The target is a glycoside hydrolase family 16 protein from Thalassolituus sp., possibly a single domain of it.

Target sequence: MQYQPGRRRDAINHPNSVEVVDGRLIITTSSQGGETPTTGMIRTKKEFLYGYFETKVRFQKHQGHWSAMWLQSSIINQFLTPTQGGVEFDIFEYRANQPDIIQTALHWGGYGDNHQIQKQLSEISNNTENPWYIIGGLWTEAGWKVYINGNKYAEFDHPVSSQFQYIVLSLEVSKWAGEIPKNQFQDSVEFDYIRVYGEFK

Starting binder: MDDFDFLDKKANAIRLLKLLANTDDPEVLRLLLKQLKEKSGFYEIRFEKDEDDDDDDIVVVVEGETVDDDDDDV

Predicted structure:
Amino acid sequence: MQYQPGRRRDAINHPNSVEVVDGRLIITTSSQGGETPTTGMIRTKKEFLYGYFETKVRFQKHQGHWSAMWLQSSIINQFLTPTQGGVEFDIFEYRANQPDIIQTALHWGGYGDNHQIQKQLSEISNNTENPWYIIGGLWTEAGWKVYINGNKYAEFDHPVSSQFQYIVLSLEVSKWAGEIPKNQFQDSVEFDYIRVYGEFK
Amino acid sequence: MDDFDFLDKKANAIRLLKLLANTDDPEVLRLLLKQLKEKSGFYEIRFEKDEDDDDDDIVVVVEGETVDDDDDDV
């Protein structure tokens, strides 16, 4: 389903920016030049409590936007503690102005004055011969781990969520990801699959 | 896949997640993740547009066993 449709950061989330081609999900950010870019953000209707969340992903190539797979709580702004309000768990955030780095993060306590963040930056090997990465986020009652191509690269043992959370897929636009193209451009992230192993509801 | 086979693989996934929660050894974690992927059931989240109205909801959830074909090779 569409997640936060309309203006967000330096772009406009639009349903036409999200396509399914041969079973792959493609999120495209684009501009005709001189206008606010369009991009996409979607969530699952289903929510999960714990599990291993795996994607096979091909990252976008240019600066000014970043791709992510993340877990969100519908009540994150209502409570200060992750036990009651859940977290935002960013399994990966990738931006092409830092092409050798993936960010993993936890956010909690809402996005106002009580907002908390814990993050890890991990170096990755760029492989121009195989542009696909297999990235998995493990969420248990003991905490969070993230794996790239079967190797652990991030771990948090606190804070832990015990709330149902949904999957978000996004390609967002802001200067955090480098210079936003001023001319006509088009760039995409591709998700070949998303699989959830573990407890279902 | 019939309901009994999926329930067995779901129970195996829950058991393996509990084992994963209780180990920090990188080699053991890697082997347990491999077992999870090979021997448990999963949701595969597929996206398709709703054909019936202007609602752009793109969610299809497919339940099944671990797929052994091209899913692990790319």

All structures and binding outcomes here are computed, with each verdict drawn from a predicted interface and none measured.

## Candidate 1

What does Lys10Gln/Lys37Arg/Phe42Tyr/Ile58Val do to the starting binder?

Prediction: It outperforms the start in silico and becomes the working design. In the first helix, Gln10 hydrogen-bonds to the backbone of target Gly198, where lysine had no steady partner. Arg37 keeps the salt bridge to target Glu54 but leaves Tyr197, Tyr42 still lies against target Arg195 and Tyr197, and Val58 loses target Val18. The new hydrogen bond may help, though no edit is isolated.

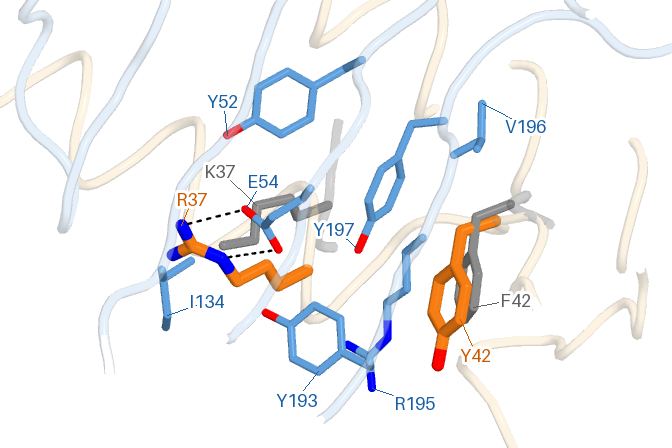
Lys37Arg and Phe42Tyr near target Glu54, Arg195 and Tyr197, with old side chains gray, new ones orange and target residues blue. Throughout, dashed lines are the polar contacts of just the one model drawn; some don't hold up in repeat predictions, and the text doesn't count them.

## Candidate 2

How does the conservative pair Ile14Val/Tyr43Phe fare?

Prediction: It ranks level with the working design and is not kept. Val14 holds target Glu199 but releases Gly198. Phe43, in the first strand, retains backbone hydrogen bonding with target Val196 and contact with Lys46 and Phe200, so the tyrosine hydroxyl seems dispensable.

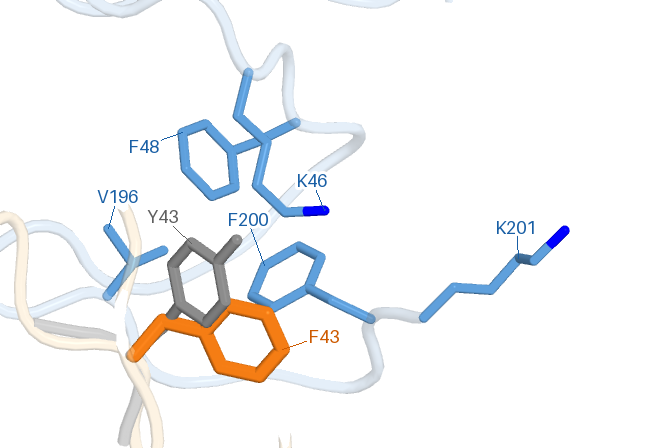
Tyr43Phe beside target Lys46, Val196 and Phe200.

## Candidate 3

What follows when Gln10Tyr/Ile14Tyr puts rings on the first helix?

Prediction: This is a poorer predicted binder, and it is dropped. Tyr10 loses the hydrogen bond to target Gly198, while Tyr14 touches only target Glu199. The bulky rings may fit this loop less well than glutamine and isoleucine.

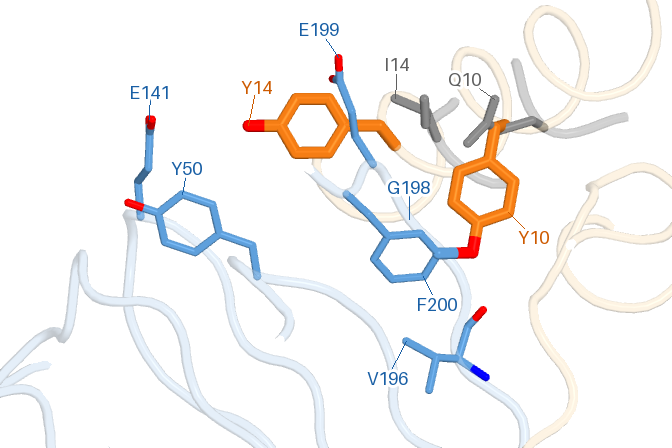
Gln10Tyr and Ile14Tyr near target Gly198 and Glu199.

## Candidate 4

Where does Ser40Ala/Tyr42Gly/Tyr43Phe/Asp57Gln rank?

Prediction: It ranks far lower and is discarded. No reliable complex emerges, so new contacts cannot be read. Tyr43Phe was tolerated earlier, and Asp57 had no steady partner. Tyr42Gly is a plausible culprit: it removes a ring from target Arg195 and Tyr197 and makes the strand more flexible. Ser40, also against target Tyr197, may matter too.

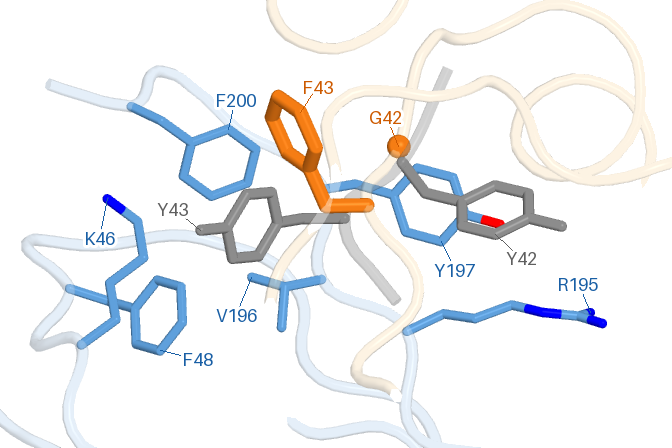
Tyr42Gly and Tyr43Phe with target Arg195, Val196, Tyr197 and Phe200.

## Candidate 5

What comes of the aliphatic swaps Leu29Ile/Val60Leu?

Prediction: They are predicted to boost binding greatly, giving a new working design. In the second strand, Leu60 reaches target Ile42, Arg43 and Thr44, where the shorter valine made no lasting contact, and may bury more nonpolar surface. In the second helix, Ile29 meets target Tyr147 as leucine did. Either edit could contribute.

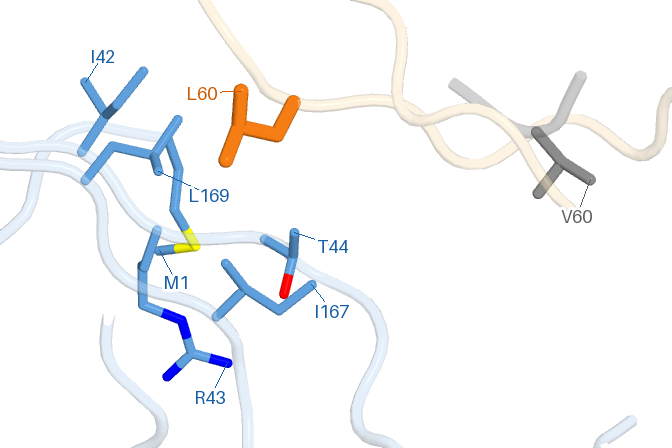
Val60Leu near target Ile42, Arg43 and Thr44, with the old binder laid onto the new pose.

## Candidate 6

How does the binder respond to Leu20Trp/Ala21Gly/Arg37Ala/Leu60Glu?

Prediction: It underperforms badly in silico and is set aside. The pose moves. Trp20 adds a hydrogen bond to target Tyr147, and Gly21 keeps the backbone bond to target Lys145. However, Ala37 forfeits the salt bridge to target Glu54, and Glu60 leaves target Ile42 and Arg43 for Met1 and the Lys45 backbone. The new hydrogen bonds apparently cannot offset the losses.

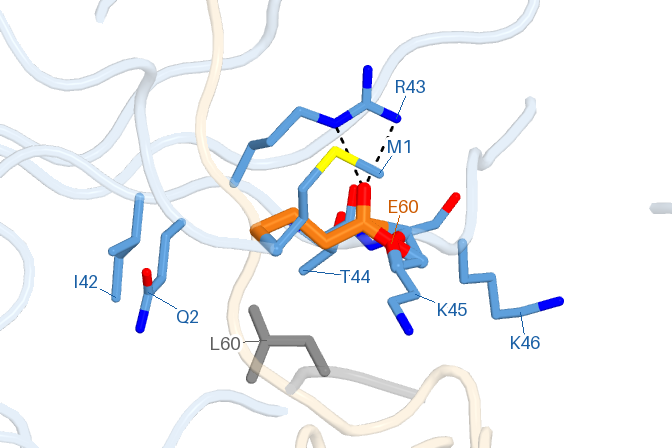
Leu60Glu near target Met1, Thr44 and Lys45, with the old binder laid onto the new pose.

## Candidate 7

What is the effect of Arg30Leu/Tyr43Val/Val59Ser/Val62Gln?

Prediction: The ranking barely moves, and the working design stays. In a shifted pose, Leu30 lacks the hydrogen bond to target Asn151, Ser59 leaves target Met1 and Lys45, and Gln62 leaves target Lys46 and Phe48. These contacts seem expendable. Val43 preserves the backbone pairing with target Val196, which needs no ring.

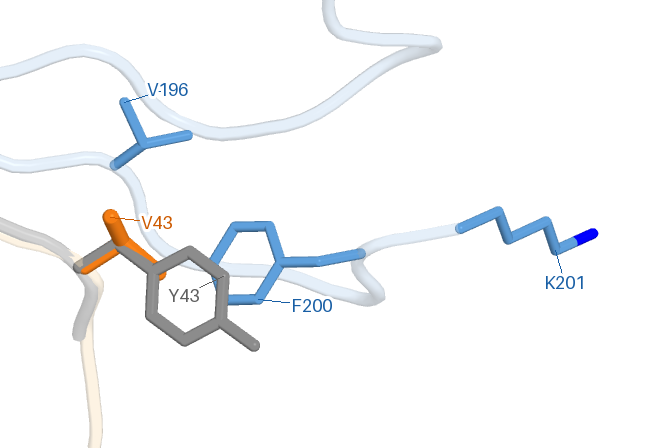
Tyr43Val beside target Val196 and Phe200.

## Candidate 8

What happens when Ile45Val shortens a side chain in the first strand?

Prediction: Binding is expected to hold steady, and the edit is not adopted. Val45 gives up target Thr44, Ile167 and Val196, but keeps packing and backbone bonding with Ile194. Binder Phe47 picks up target Arg24, Phe191 and Tyr193, perhaps compensating.

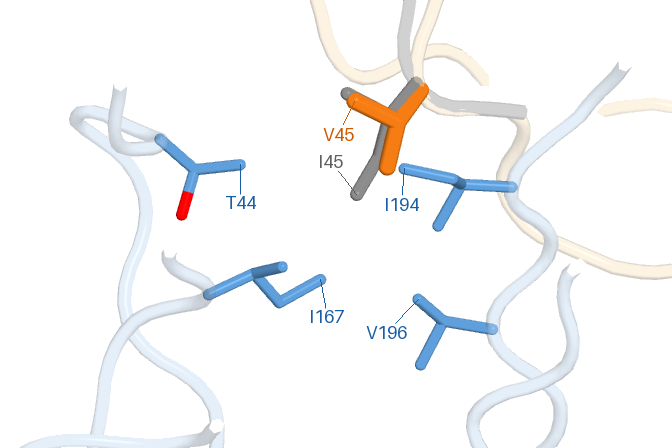
Ile45Val among target Thr44, Ile167, Ile194 and Val196.

## Candidate 9

How does Ala13Pro/Ile14Thr/Ala21Asp/Val62Ile compare with the working design?

Prediction: It is a much poorer predicted binder and goes no further. Asp21 gains a salt bridge to target Lys145 and a hydrogen bond to Thr140. Yet Gln10 and Thr14 both lose target Gly198, which Pro13 now touches, and Ile62 disengages. Proline lacks the amide hydrogen a helix needs, so it may distort the first helix.

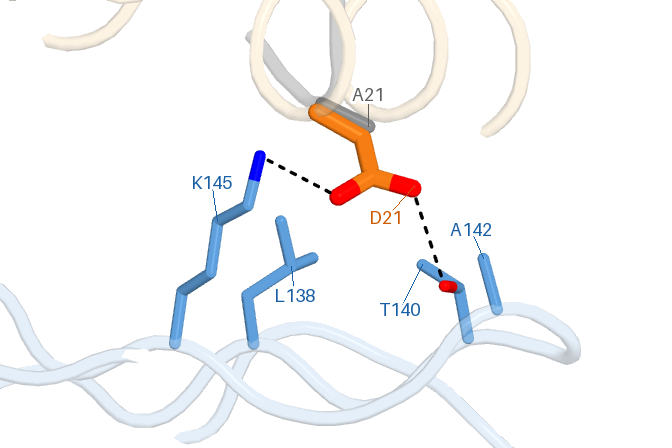
Ala21Asp near target Leu138, Thr140 and Lys145.

## Candidate 10

What does Val74Phe do at the binder's C-terminus?

Prediction: It makes no real difference in silico and is left out. Neither side chain has steady contact with the target, so the ring presumably has nothing to bury against.

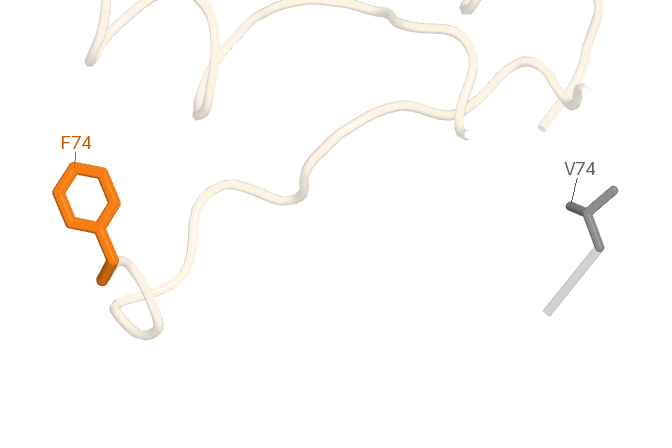
Val74Phe, with the old binder laid onto the new pose and no target residue close enough to draw.

## Candidate 11

Where does Leu17Val/Asp24Leu/Ile29Leu/Tyr42His land?

Prediction: It lands far lower in the ranking and is dropped. Val17 keeps target Tyr197 but no longer reaches Tyr52. Leu24 loses the salt bridge to target Lys152, though it also removes a like charge near Glu155. Leu29 and His42 keep their predecessors' partners. Thinner packing and the lost ion pair may both count.

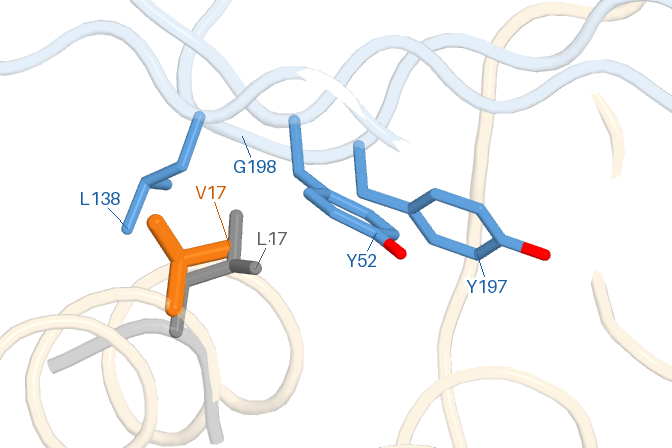
Leu17Val near target Tyr52, Leu138 and Tyr197.

## Candidate 12

What should we expect from Ile29Leu/Ser40Trp?

Prediction: The pair is expected to hurt severely and is not kept. The model finds no dependable binding pose. Ser40 only grazed target Tyr197, and tryptophan may not fit there. Leu29 allowed a pose in earlier designs, so it alone is unlikely to explain the collapse.

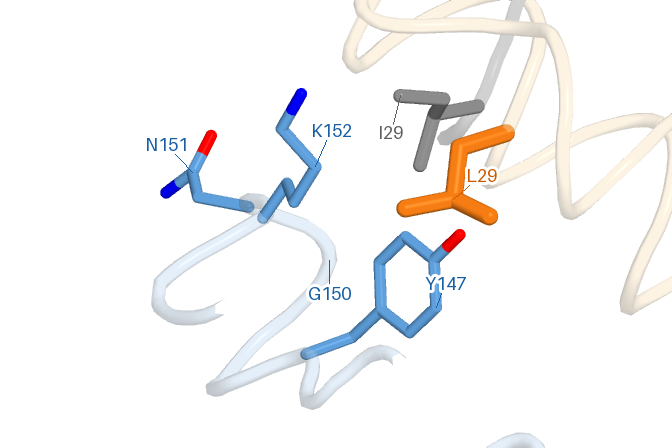
Ile29Leu with target Tyr147, Gly150 and Lys152.

## Candidate 13

How does the second helix take Ile29Val/Leu36His?

Prediction: These edits are predicted to diminish binding sharply, so the working design stands. Val29 still meets target Tyr147. His36 stays against target Tyr52 and Tyr197 and adds a hydrogen bond to Glu54. Burying a polar ring between the tyrosines may cost more than that bond returns, though the smaller Val29 could share the blame.

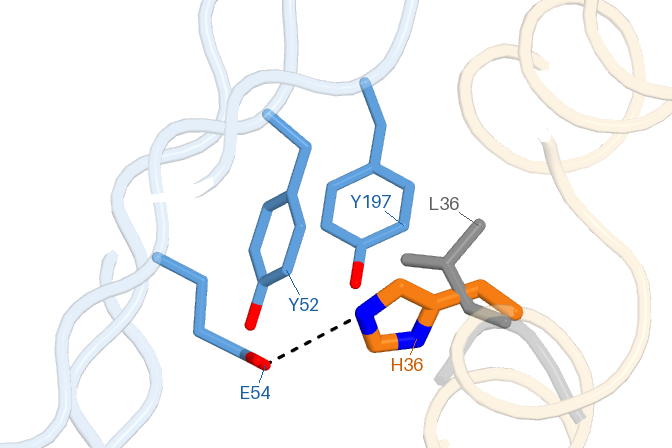
Leu36His among target Tyr52, Glu54 and Tyr197.

## Candidate 14

What happens when Phe47Ala removes a ring from the first strand?

Prediction: The candidate ranks about the same and is not carried forward. Ala47 keeps target Leu25 but loses Val20 and Ile194, while binder Glu44 gains a salt bridge to target Arg195. Despite its hydrophobic contacts, the ring appears inessential.

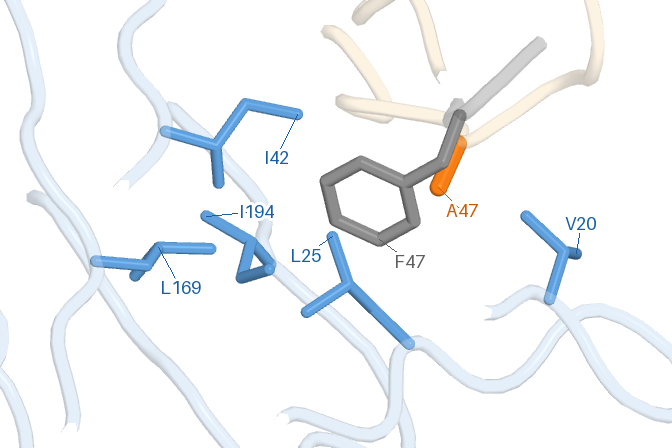
Phe47Ala near target Val20, Leu25 and Ile194.

## Candidate 15

How does Asp24Ala/Ile29Met/Leu33Ile/Phe47Trp perform?

Prediction: It underperforms in silico and is set aside. Ala24 gives up the salt bridge to target Lys152, which Met29 now touches along with Tyr147. Ile33 loses target Tyr52, and Trp47 trades target Ile194 for Ile42, which binder Leu60 vacates. Any of these could contribute.

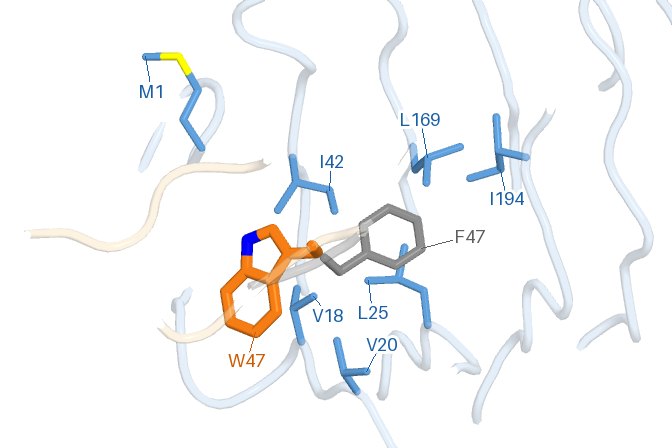
Phe47Trp near target Val20, Leu25 and Ile42.

## Candidate 16

What does Ile14Thr/Ile45Phe bring?

Prediction: It is expected to hurt binding and is not adopted. Thr14 hydrogen-bonds to the backbone of target Glu199 but loses Gly198. Phe45 keeps its backbone bonding with target Ile194 and swaps Val196 for Phe48. The ring may crowd its neighbors, since binder Leu60 loses target Thr44 and binder Val62 loses target Phe48.

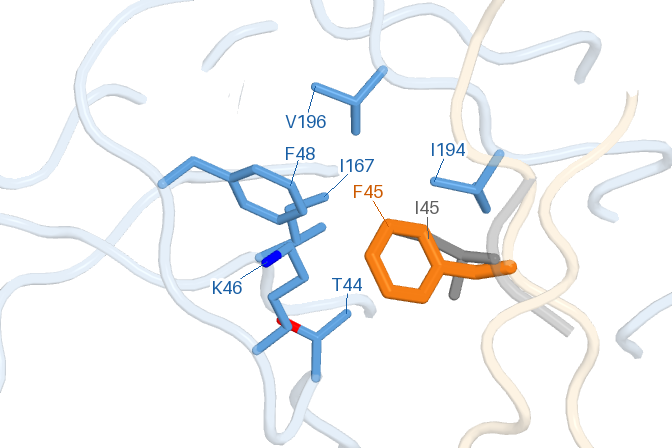
Ile45Phe among target Thr44, Phe48, Ile167 and Ile194.

## Candidate 17

What is the verdict on Gln10Asn/Leu17Asp/Leu36Met/Leu60Met?

Prediction: It ranks lower, leaving the working design in place. The binder repositions, with Asn10 trading the bond to target Gly198 for contact with Tyr50. Asp17 abandons target Tyr52 and Tyr197 for a hydrogen bond to Thr140 and a salt bridge to Lys145. Both methionines keep the leucines' partners, which points tentatively to the first-helix edits.

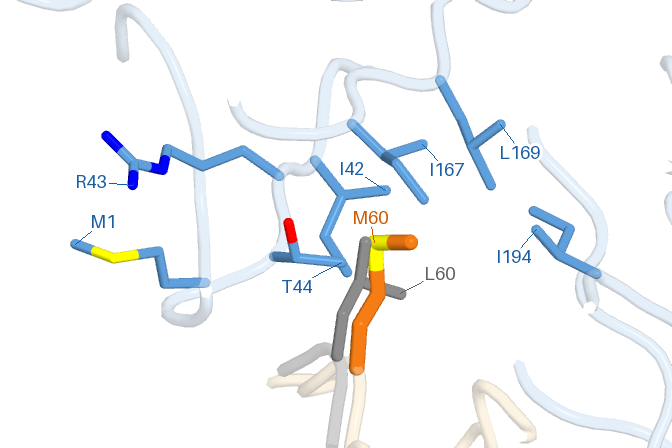
Leu60Met near target Ile42, Arg43, Thr44 and Leu169.

## Candidate 18

What does Gly64Lys do in the second strand?

Prediction: It is predicted to boost binding and becomes the working design. Neither residue steadily touches the target. Binder Glu44 gains a salt bridge to target Arg195, and Phe47 reaches target Arg24 and Phe191, but these contacts also appeared in level-ranked candidates and do not explain the gain. Replacing flexible glycine may steady the strand.

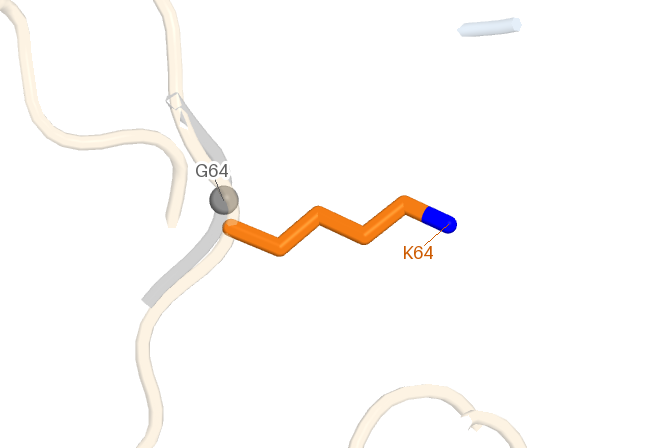
Gly64Lys, with no target residue close enough to draw.

## What the predictions favor

The best design is candidate 18, a far better predicted binder than the start, with a confidently modelled interface. It carries Lys10Gln/Leu29Ile/Lys37Arg/Phe42Tyr/Ile58Val/Val60Leu/Gly64Lys.

Final binder: MDDFDFLDKQANAIRLLKLLANTDDPEVIRLLLKQLREKSGYYEIRFEKDEDDDDDDVVLVVEKETVDDDDDDV

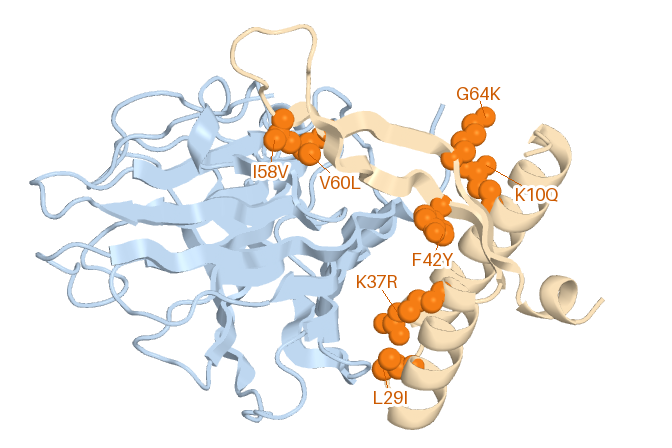
The final complex, with the target pale blue, the binder pale orange and side chains that differ from the start as orange spheres.

The predictions favor a binder strand paired through positions 43 and 45 with the backbone of target Val196 and Ile194. Several side chains serve at 43, while isoleucine or valine suits 45. Nearby, Tyr42 covers target Arg195 and Tyr197, Leu60 reaches target Ile42 to Thr44, and lysine is preferred to glycine at 64.

On the helices, they favor aliphatic residues at 17, 20, 29, 33 and 36 against target Tyr52, Tyr147 and Tyr197. Every candidate that replaces Ile29 ranks lower, though always with other edits. Around this patch, the favored polar contacts are Gln10 to the target's Gly198 backbone, Asp24 to target Lys152 and a positive residue at 37 to target Glu54.

Most cautions come from combined edits and remain inferences. The predictions disfavor polar or charged replacements at 17, 36 and 60, even with new hydrogen bonds, along with proline at 13, glycine at 42, and bulky rings at 10, 14, 40 and 45.